The surface that this binder covered runs across several strands of its target and onto the neighbouring loops. It mixes charged side chains with exposed aromatic rings, and one of the loops is rich in aspartate. The target is a Xanthomonadaceae protein, or possibly one domain of it, listed as NODE_51 from a whole genome shotgun sequence.

Target sequence: MTDQQRLEHHSIFEYLYRDAGNFKTYGALLLTGYTPDADANVRACLEWGDQFVAEQVGVPVLCPEHWESVGEGPSDLDHAFHEFVGLRPATSQELNLPHAGSLQTLVARMQAARGRWDVTLSPNCDE

The starting design, a 64-residue minibinder: GEYVTVTVTEREEIDLEEAAKVALYDSLYAKYGIIKSVIKFFIDSEGRLILVRSYRKRVRRARQ

In silico complex, binder last:
Amino acid sequence: MTDQQRLEHHSIFEYLYRDAGNFKTYGALLLTGYTPDADANVRACLEWGDQFVAEQVGVPVLCPEHWESVGEGPSDLDHAFHEFVGLRPATSQELNLPHAGSLQTLVARMQAARGRWDVTLSPNCDE
Amino acid sequence: GEYVTVTVTEREEIDLEEAAKVALYDSLYAKYGIIKSVIKFFIDSEGRLILVRSYRKRVRRARQ
Repeated sequence: MTDQQRLEHHSIFEYLYRDAGNFKTYGALLLTGYTPDADANVRACLEWGDQFVAEQVGVPVLCPEHWESVGEGPSDLDHAFHEFVGLRPATSQELNLPHAGSLQTLVARMQAARGRWDVTLSPNCDE
Repeated sequence: GEYVTVTVTEREEIDLEEAAKVALYDSLYAKYGIIKSVIKFFIDSEGRLILVRSYRKRVRRARQ
């Protein structure tokens, strides 16, 4: 793939918030760029292969949406982590989603966080 | 609206992969200072793996 072809491809970053009671809220980001190894490169940076602190890597926190769907407020089930599901090429219809930056930037943030995940960046760990 | 705190006890059939994640959250989160003791598991009379959750949550009180 040429660099120009890569710039014309888009990724969907799929993730979720799973609380300690197994309630789940799903999210997805449209990113510019795609490489076939991006999924594996992100996973290599994550706790337990899929856990990350969304605030640390600039990924939107799903907790407000989660709270509206399960009870409209925080609970004893909440915690600092979100869960990575996967990276895949975007479909043409998904290009209508709001852009959330580039895949390259996200991967760089994940790599910088590897081994240094900081739960104190989440309000859910404070008490 | 205003929020009130309620105590909820619920059950969910859960598959083994999800049960393993939920069961390990206490251990994973404890190394980061997060403590959860709100779930337990049992096997029902039909052999299904059941998650039981007992927790406090905030809910919006009023929808007039």

All structures and outcomes here came from computation, and none was measured at the bench.

In the starting model, the binder's helix presented E18 to target R18 and K24, K21 to target D50 and E83, and L24 to target W48. Its third strand laid R53 against target G21 and F23. Each variant was built on the best design so far and compared with it.

The first variant combined L24->P with R53->V and scored far below the starting design. The model could not place it reliably on the target. Proline tends to disrupt a helix, and valine cannot supply the hydrogen bond that R53 made to the backbone of target G21, so either replacement could have been responsible.

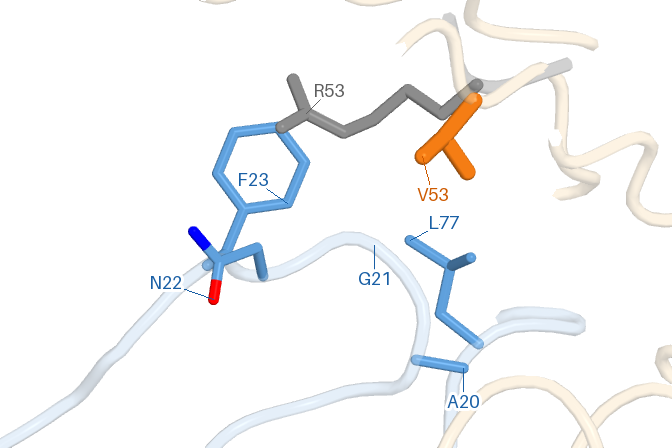
R53->V laid onto the earlier pose, with the old side chain gray, the new one orange and target residues, including G21 and F23, blue. Throughout, dashed lines are the polar contacts of just the one model drawn; the discussion ignores those that don't recur across predictions.

With L24->R, K36->Y, R53->F and Y55->Q, the modelled interface deteriorated sharply. The original residues had touched target W48, D76, G21 and L77, respectively, so the changes spanned much of the site. No dependable arrangement of the complex emerged to show which mattered most.

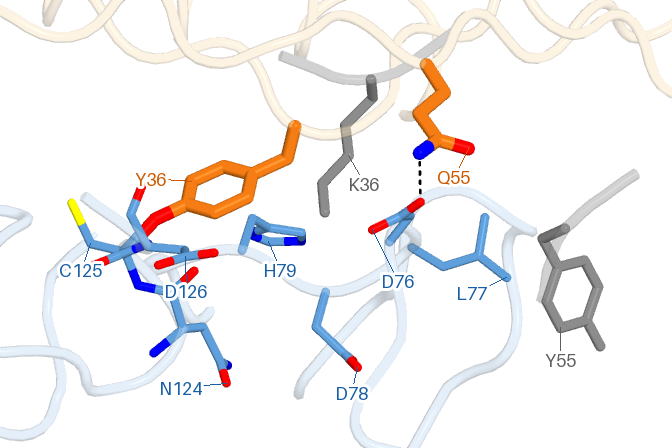
K36->Y and Y55->Q, with target D76, L77, D78 and D126.

A variant carrying L24->W and D26->L, both in the helix, outperformed the starting design in silico. Where leucine had touched only target W48, the broader tryptophan also reached E47, Q51 and F81, and the binder shifted position. Binder position 26 had no consistent partner before or after, though removing a negative charge may suit this acidic surface. Both replacements were carried forward.

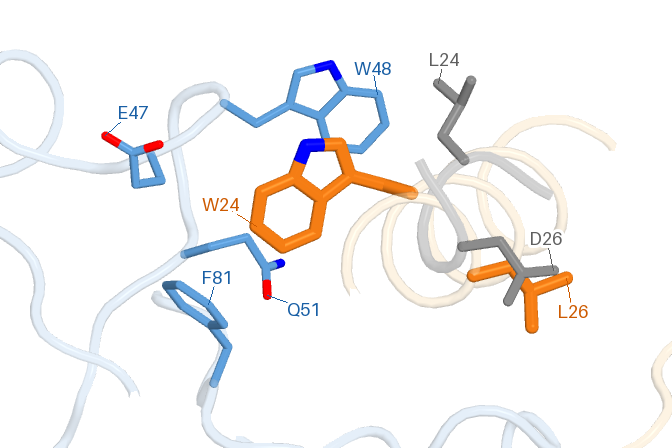
L24->W and D26->L, with target E47, W48, Q51 and F81.

Next, W24->L and Y32->N scored above that design and became the best design so far. The restored leucine rested on target W48 and Q51, while asparagine gave up the tyrosine's contact with target V119. Binder Y25 regained a hydrogen bond to target E83, and both Y25 and L26 settled against target A20. The helix may simply have sat better with less bulk.

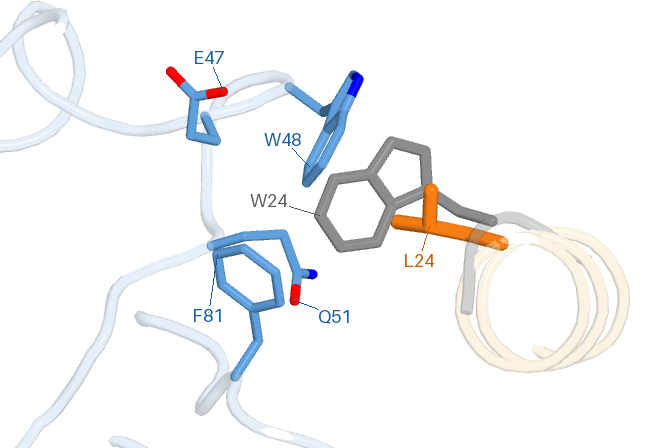
W24->L beside target E47, W48, Q51 and F81.

The pair E12->L and S37->Y underperformed by a wide margin in silico. Leucine in the first strand lost a hydrogen bond to target N22. In the loop after the helix, tyrosine still touched target L77 but lacked serine's hydrogen bonding to D76. Losing these polar links plausibly accounted for the drop.

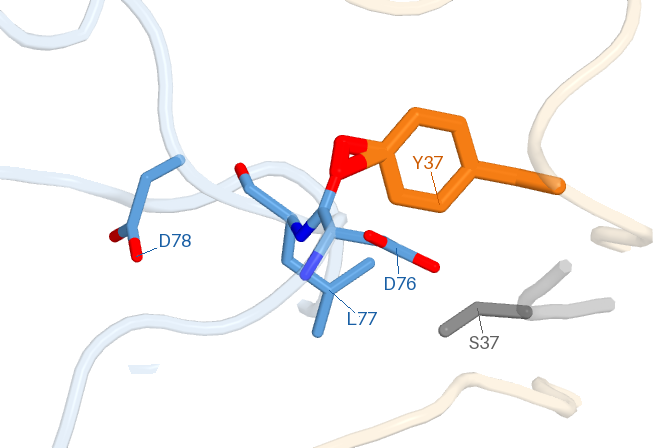
S37->Y beside target D76, L77 and D78.

When T7->D, Y29->K, N32->S and I34->K were made together, the modelled interface improved. Binder Y29 had hydrogen-bonded to the target backbone around D78 and H79. Lysine there bonded to the backbone of target D76 and D78 and added a salt bridge to D126. Binder positions 32 and 34, previously unengaged, also met target D126, serine through a hydrogen bond and lysine through packing, while position 7 stayed out of contact. Positive charge and hydrogen-bond donors probably suited this acidic patch. All four replacements entered the best design so far.

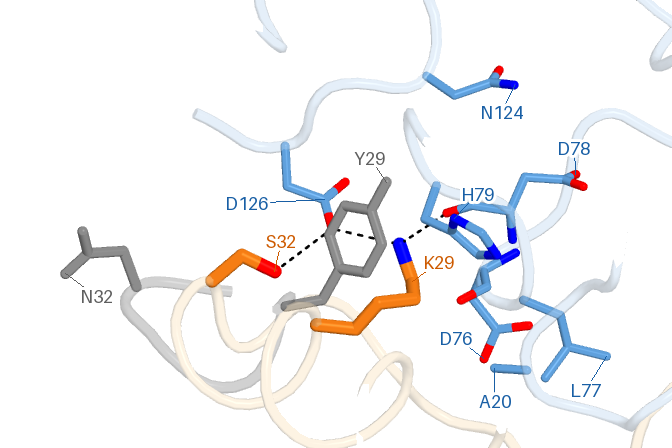
Y29->K and N32->S, with target D76, D78, H79 and D126.

The combination of A20->E, L24->P, I35->L and Y55->R scored far below this new design. Arginine traded tyrosine's packing against target F23 for a salt bridge to target E72, while binder positions 20 and 35 made little or no contact. Proline still touched target W48, but it has no backbone amide hydrogen to support the helix, making it a likely contributor.

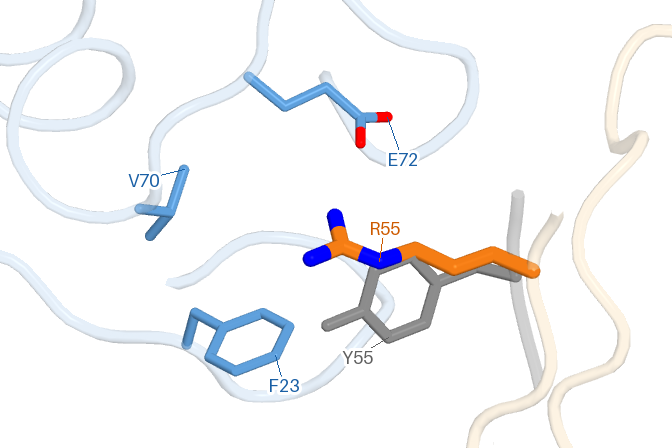
Y55->R with target F23, V70 and E72.

Two loop replacements, K34->Y and K36->L, underperformed in silico. Binder position 34 switched from target D126 to D76, and position 36 lost its backbone hydrogen bond to target D76. Leucine has the same backbone groups as lysine, so the loop may have moved, perhaps because it carried less positive charge beside the aspartates.

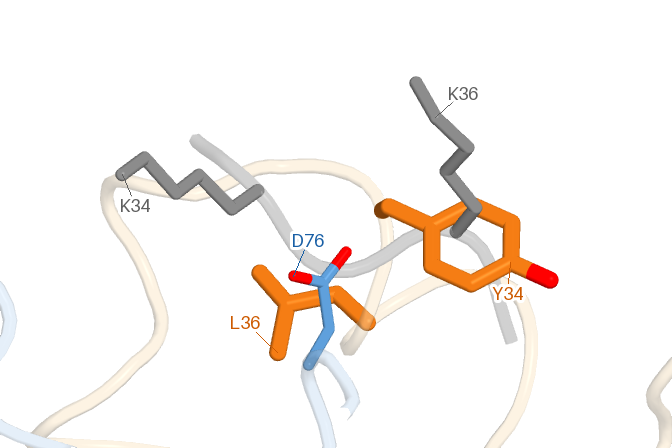
K34->Y and K36->L near target D76, with the old binder laid onto the new pose.

With E18->N, K21->L, L24->V and R53->Y, the design scored far below the best design so far. Its placement was too uncertain to read new contacts from. The replacements removed the charges that had paired with target R18, K24, D50 and E83, along with the arginine that bonded to target G21, which was probably too much to lose at once.

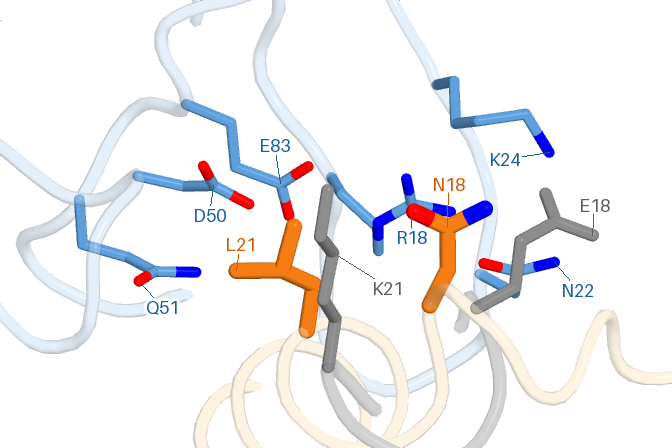
K21->L and E18->N laid onto the earlier pose, with target R18, K24, D50 and E83.

After E10->H and K29->A, the modelled interface deteriorated. Histidine made fuller contact with target F23 than glutamate had. Alanine, however, only grazed target D76 and D78, losing lysine's hydrogen bonds there and its salt bridge to D126. This suggested that binder position 29 needed both reach and a polar tip.

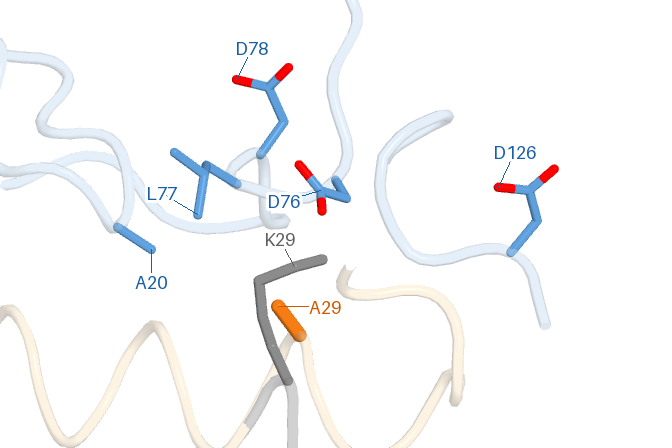
K29->A with target D76, L77, D78 and D126.

The variant with E10->F and K57->R scored below the best design so far. Phenylalanine leaned against target F23, while arginine lost lysine's faint contact with target V70 and E72. A backbone hydrogen bond to target E72 passed from binder R58 to R56. These small changes did not clearly explain the result.

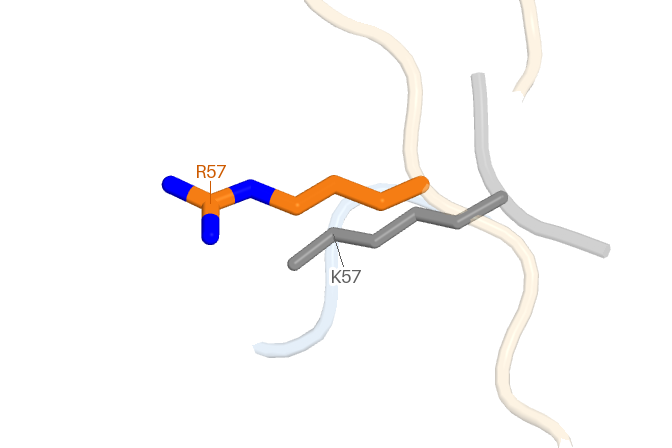
K57->R with the old binder laid onto the new pose and no target residue close enough to draw.

Together, E12->R, S37->Y, L51->S and R53->Q underperformed heavily in silico. The binder shifted, and none of the new side chains held a stable contact. Gone were the links from binder E12 to target N22 and K24, from S37 to target D76, and from R53 to target G21. Reversing the charge near target K24 may have added repulsion.

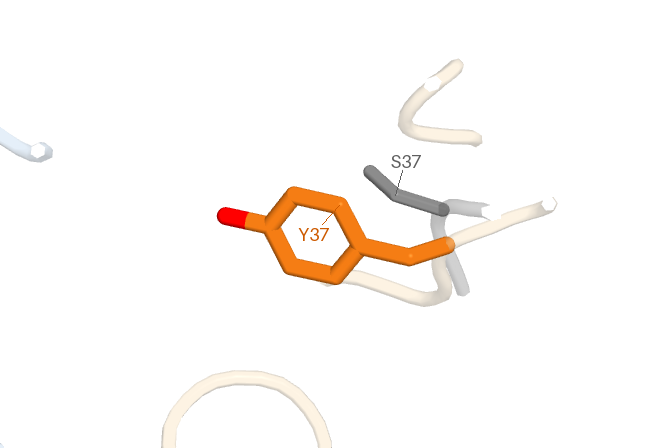
S37->Y with the old binder laid onto the new pose and no target residue near enough to show.

Pairing K21->S with R53->V also scored far below the best design so far. The model found no convincing way to seat this binder. Serine could not reproduce lysine's salt bridges to target D50 and E83, nor valine the arginine's hydrogen bond to target G21, so the helix and the strand each probably lost an anchor.

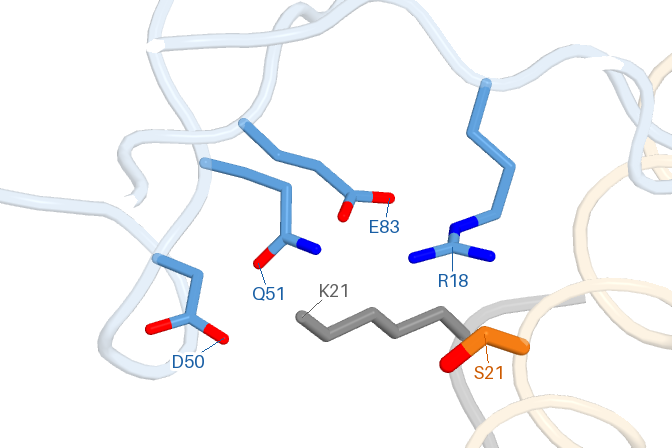
K21->S laid onto the earlier pose, with target R18, D50, Q51 and E83.

With K21->T and S37->H, the modelled interface deteriorated. Threonine still touched target R18 but lost the salt bridges to D50 and E83. Histidine preserved hydrogen bonding to target D76 and extended it to E72. The missing lysine charge seemed the likelier cause, although binder K29 also lost some of its hold on the target loop.

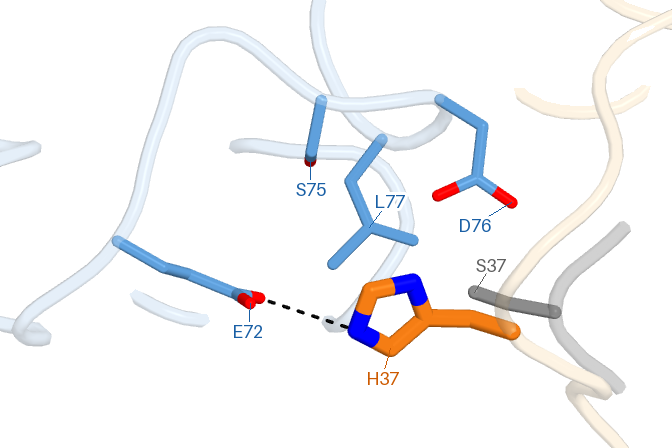
S37->H with target E72, S75, D76 and L77.

The replacements K29->R and K57->H underperformed in silico. Arginine kept the hydrogen bonds to the backbone of target D76 and D78 and reached N124, but it made no salt bridge to D126. Histidine lay against target G71, where lysine had skimmed V70 and E72. The shape of the charged group at binder position 29 may therefore have mattered along with its sign.

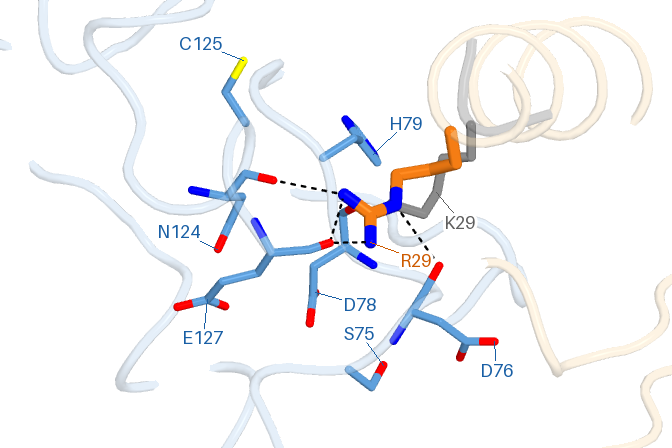
K29->R with target D76, D78, H79 and N124.

A variant with E12->D and S32->H scored below the best design so far. Aspartate, one carbon shorter than glutamate, lost the hydrogen bond to target N22 and the salt bridge to K24. Histidine touched target D126 and E127 without keeping serine's hydrogen bond. Both changes probably put a polar group at a less useful distance.

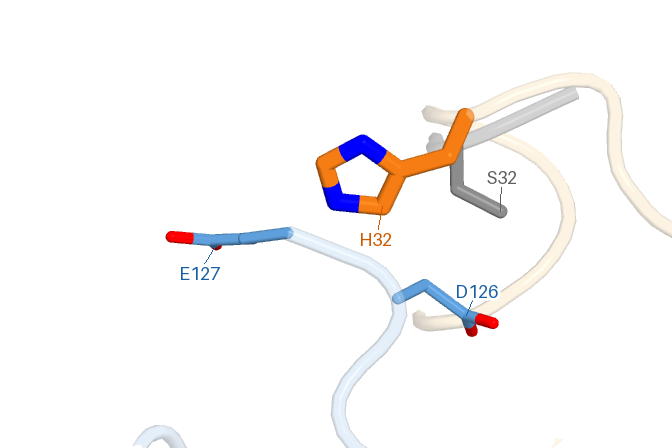
S32->H beside target D126 and E127.

The set T5->L, E10->D, E18->D and I35->L scored about level with the best design so far and was not carried forward. Binder D18 retained the salt bridges to target R18 and K24, suggesting that either acid could serve there. Binder L35 drew closer to target D76, D10 still only brushed target F23, and position 5 remained unengaged.

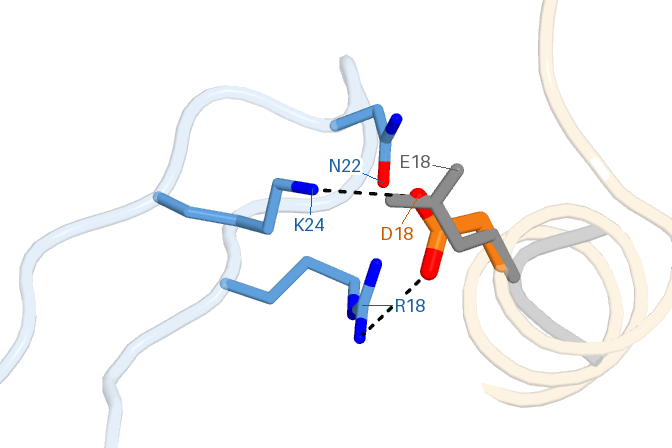
E18->D with target R18, N22 and K24.

With I14->L and L51->K, the modelled interface deteriorated greatly. Binder position 14 kept its marginal contact with target N22. Lysine, replacing a leucine at the edge of the interface, hydrogen-bonded to the backbone of target G21, while binder R53 lost its own bond there. The lysine may have competed with the arginine or repelled it.

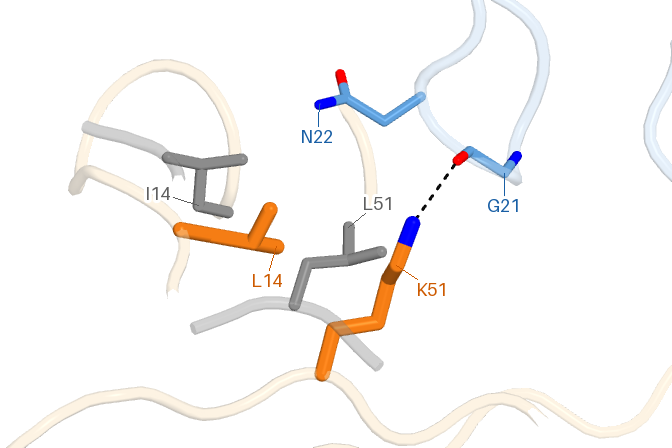
L51->K and I14->L near target G21 and N22.

The best design overall was the sixth variant, which scored far above the start and had a confidently predicted interface. Its net replacements were T7->D, D26->L, Y29->K, Y32->S and I34->K.

Final sequence: GEYVTVDVTEREEIDLEEAAKVALYLSLKAKSGKIKSVIKFFIDSEGRLILVRSYRKRVRRARQ

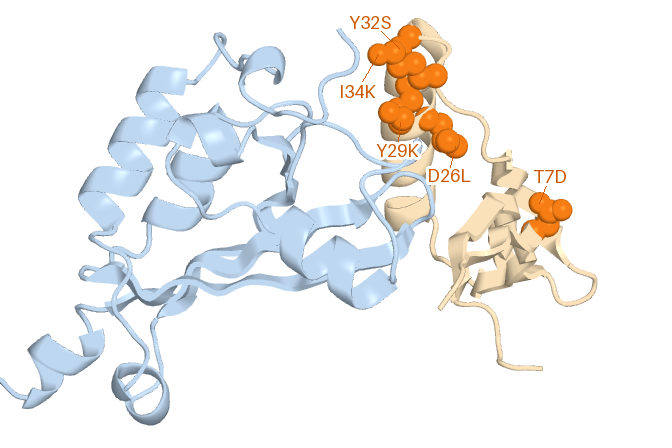
The whole final complex, with the target pale blue, the binder pale orange and the side chains that differ from the start as orange spheres.

For this target, the predictions favored a helix that matched the local charges: an acid at binder position 18 for target R18 and K24, lysine at 21 for target D50 and E83, and lysine at 29 for target D126 and the backbone of D76 and D78. Between them, binder L24 and L28 covered target W48, L26 rested on target A20, and Y25 hydrogen-bonded to target Q51 and E83. Near the target's aspartates, the preferred binder residues were small serines at 32 and 37 and lysines at 34 and 36.

On the binder's strands, the models favored the full length of glutamate at 12, reaching target N22 and K24, and arginine at 53, against target G21 and F23. Every variant that replaced R53 scored far below its parent, although replacements always came in groups, so each residue's share remains an inference. The predictions argued against proline in the helix, tyrosine at binder position 37, lysine at 51 beside R53, and trading away the positive charges that face the target's acids.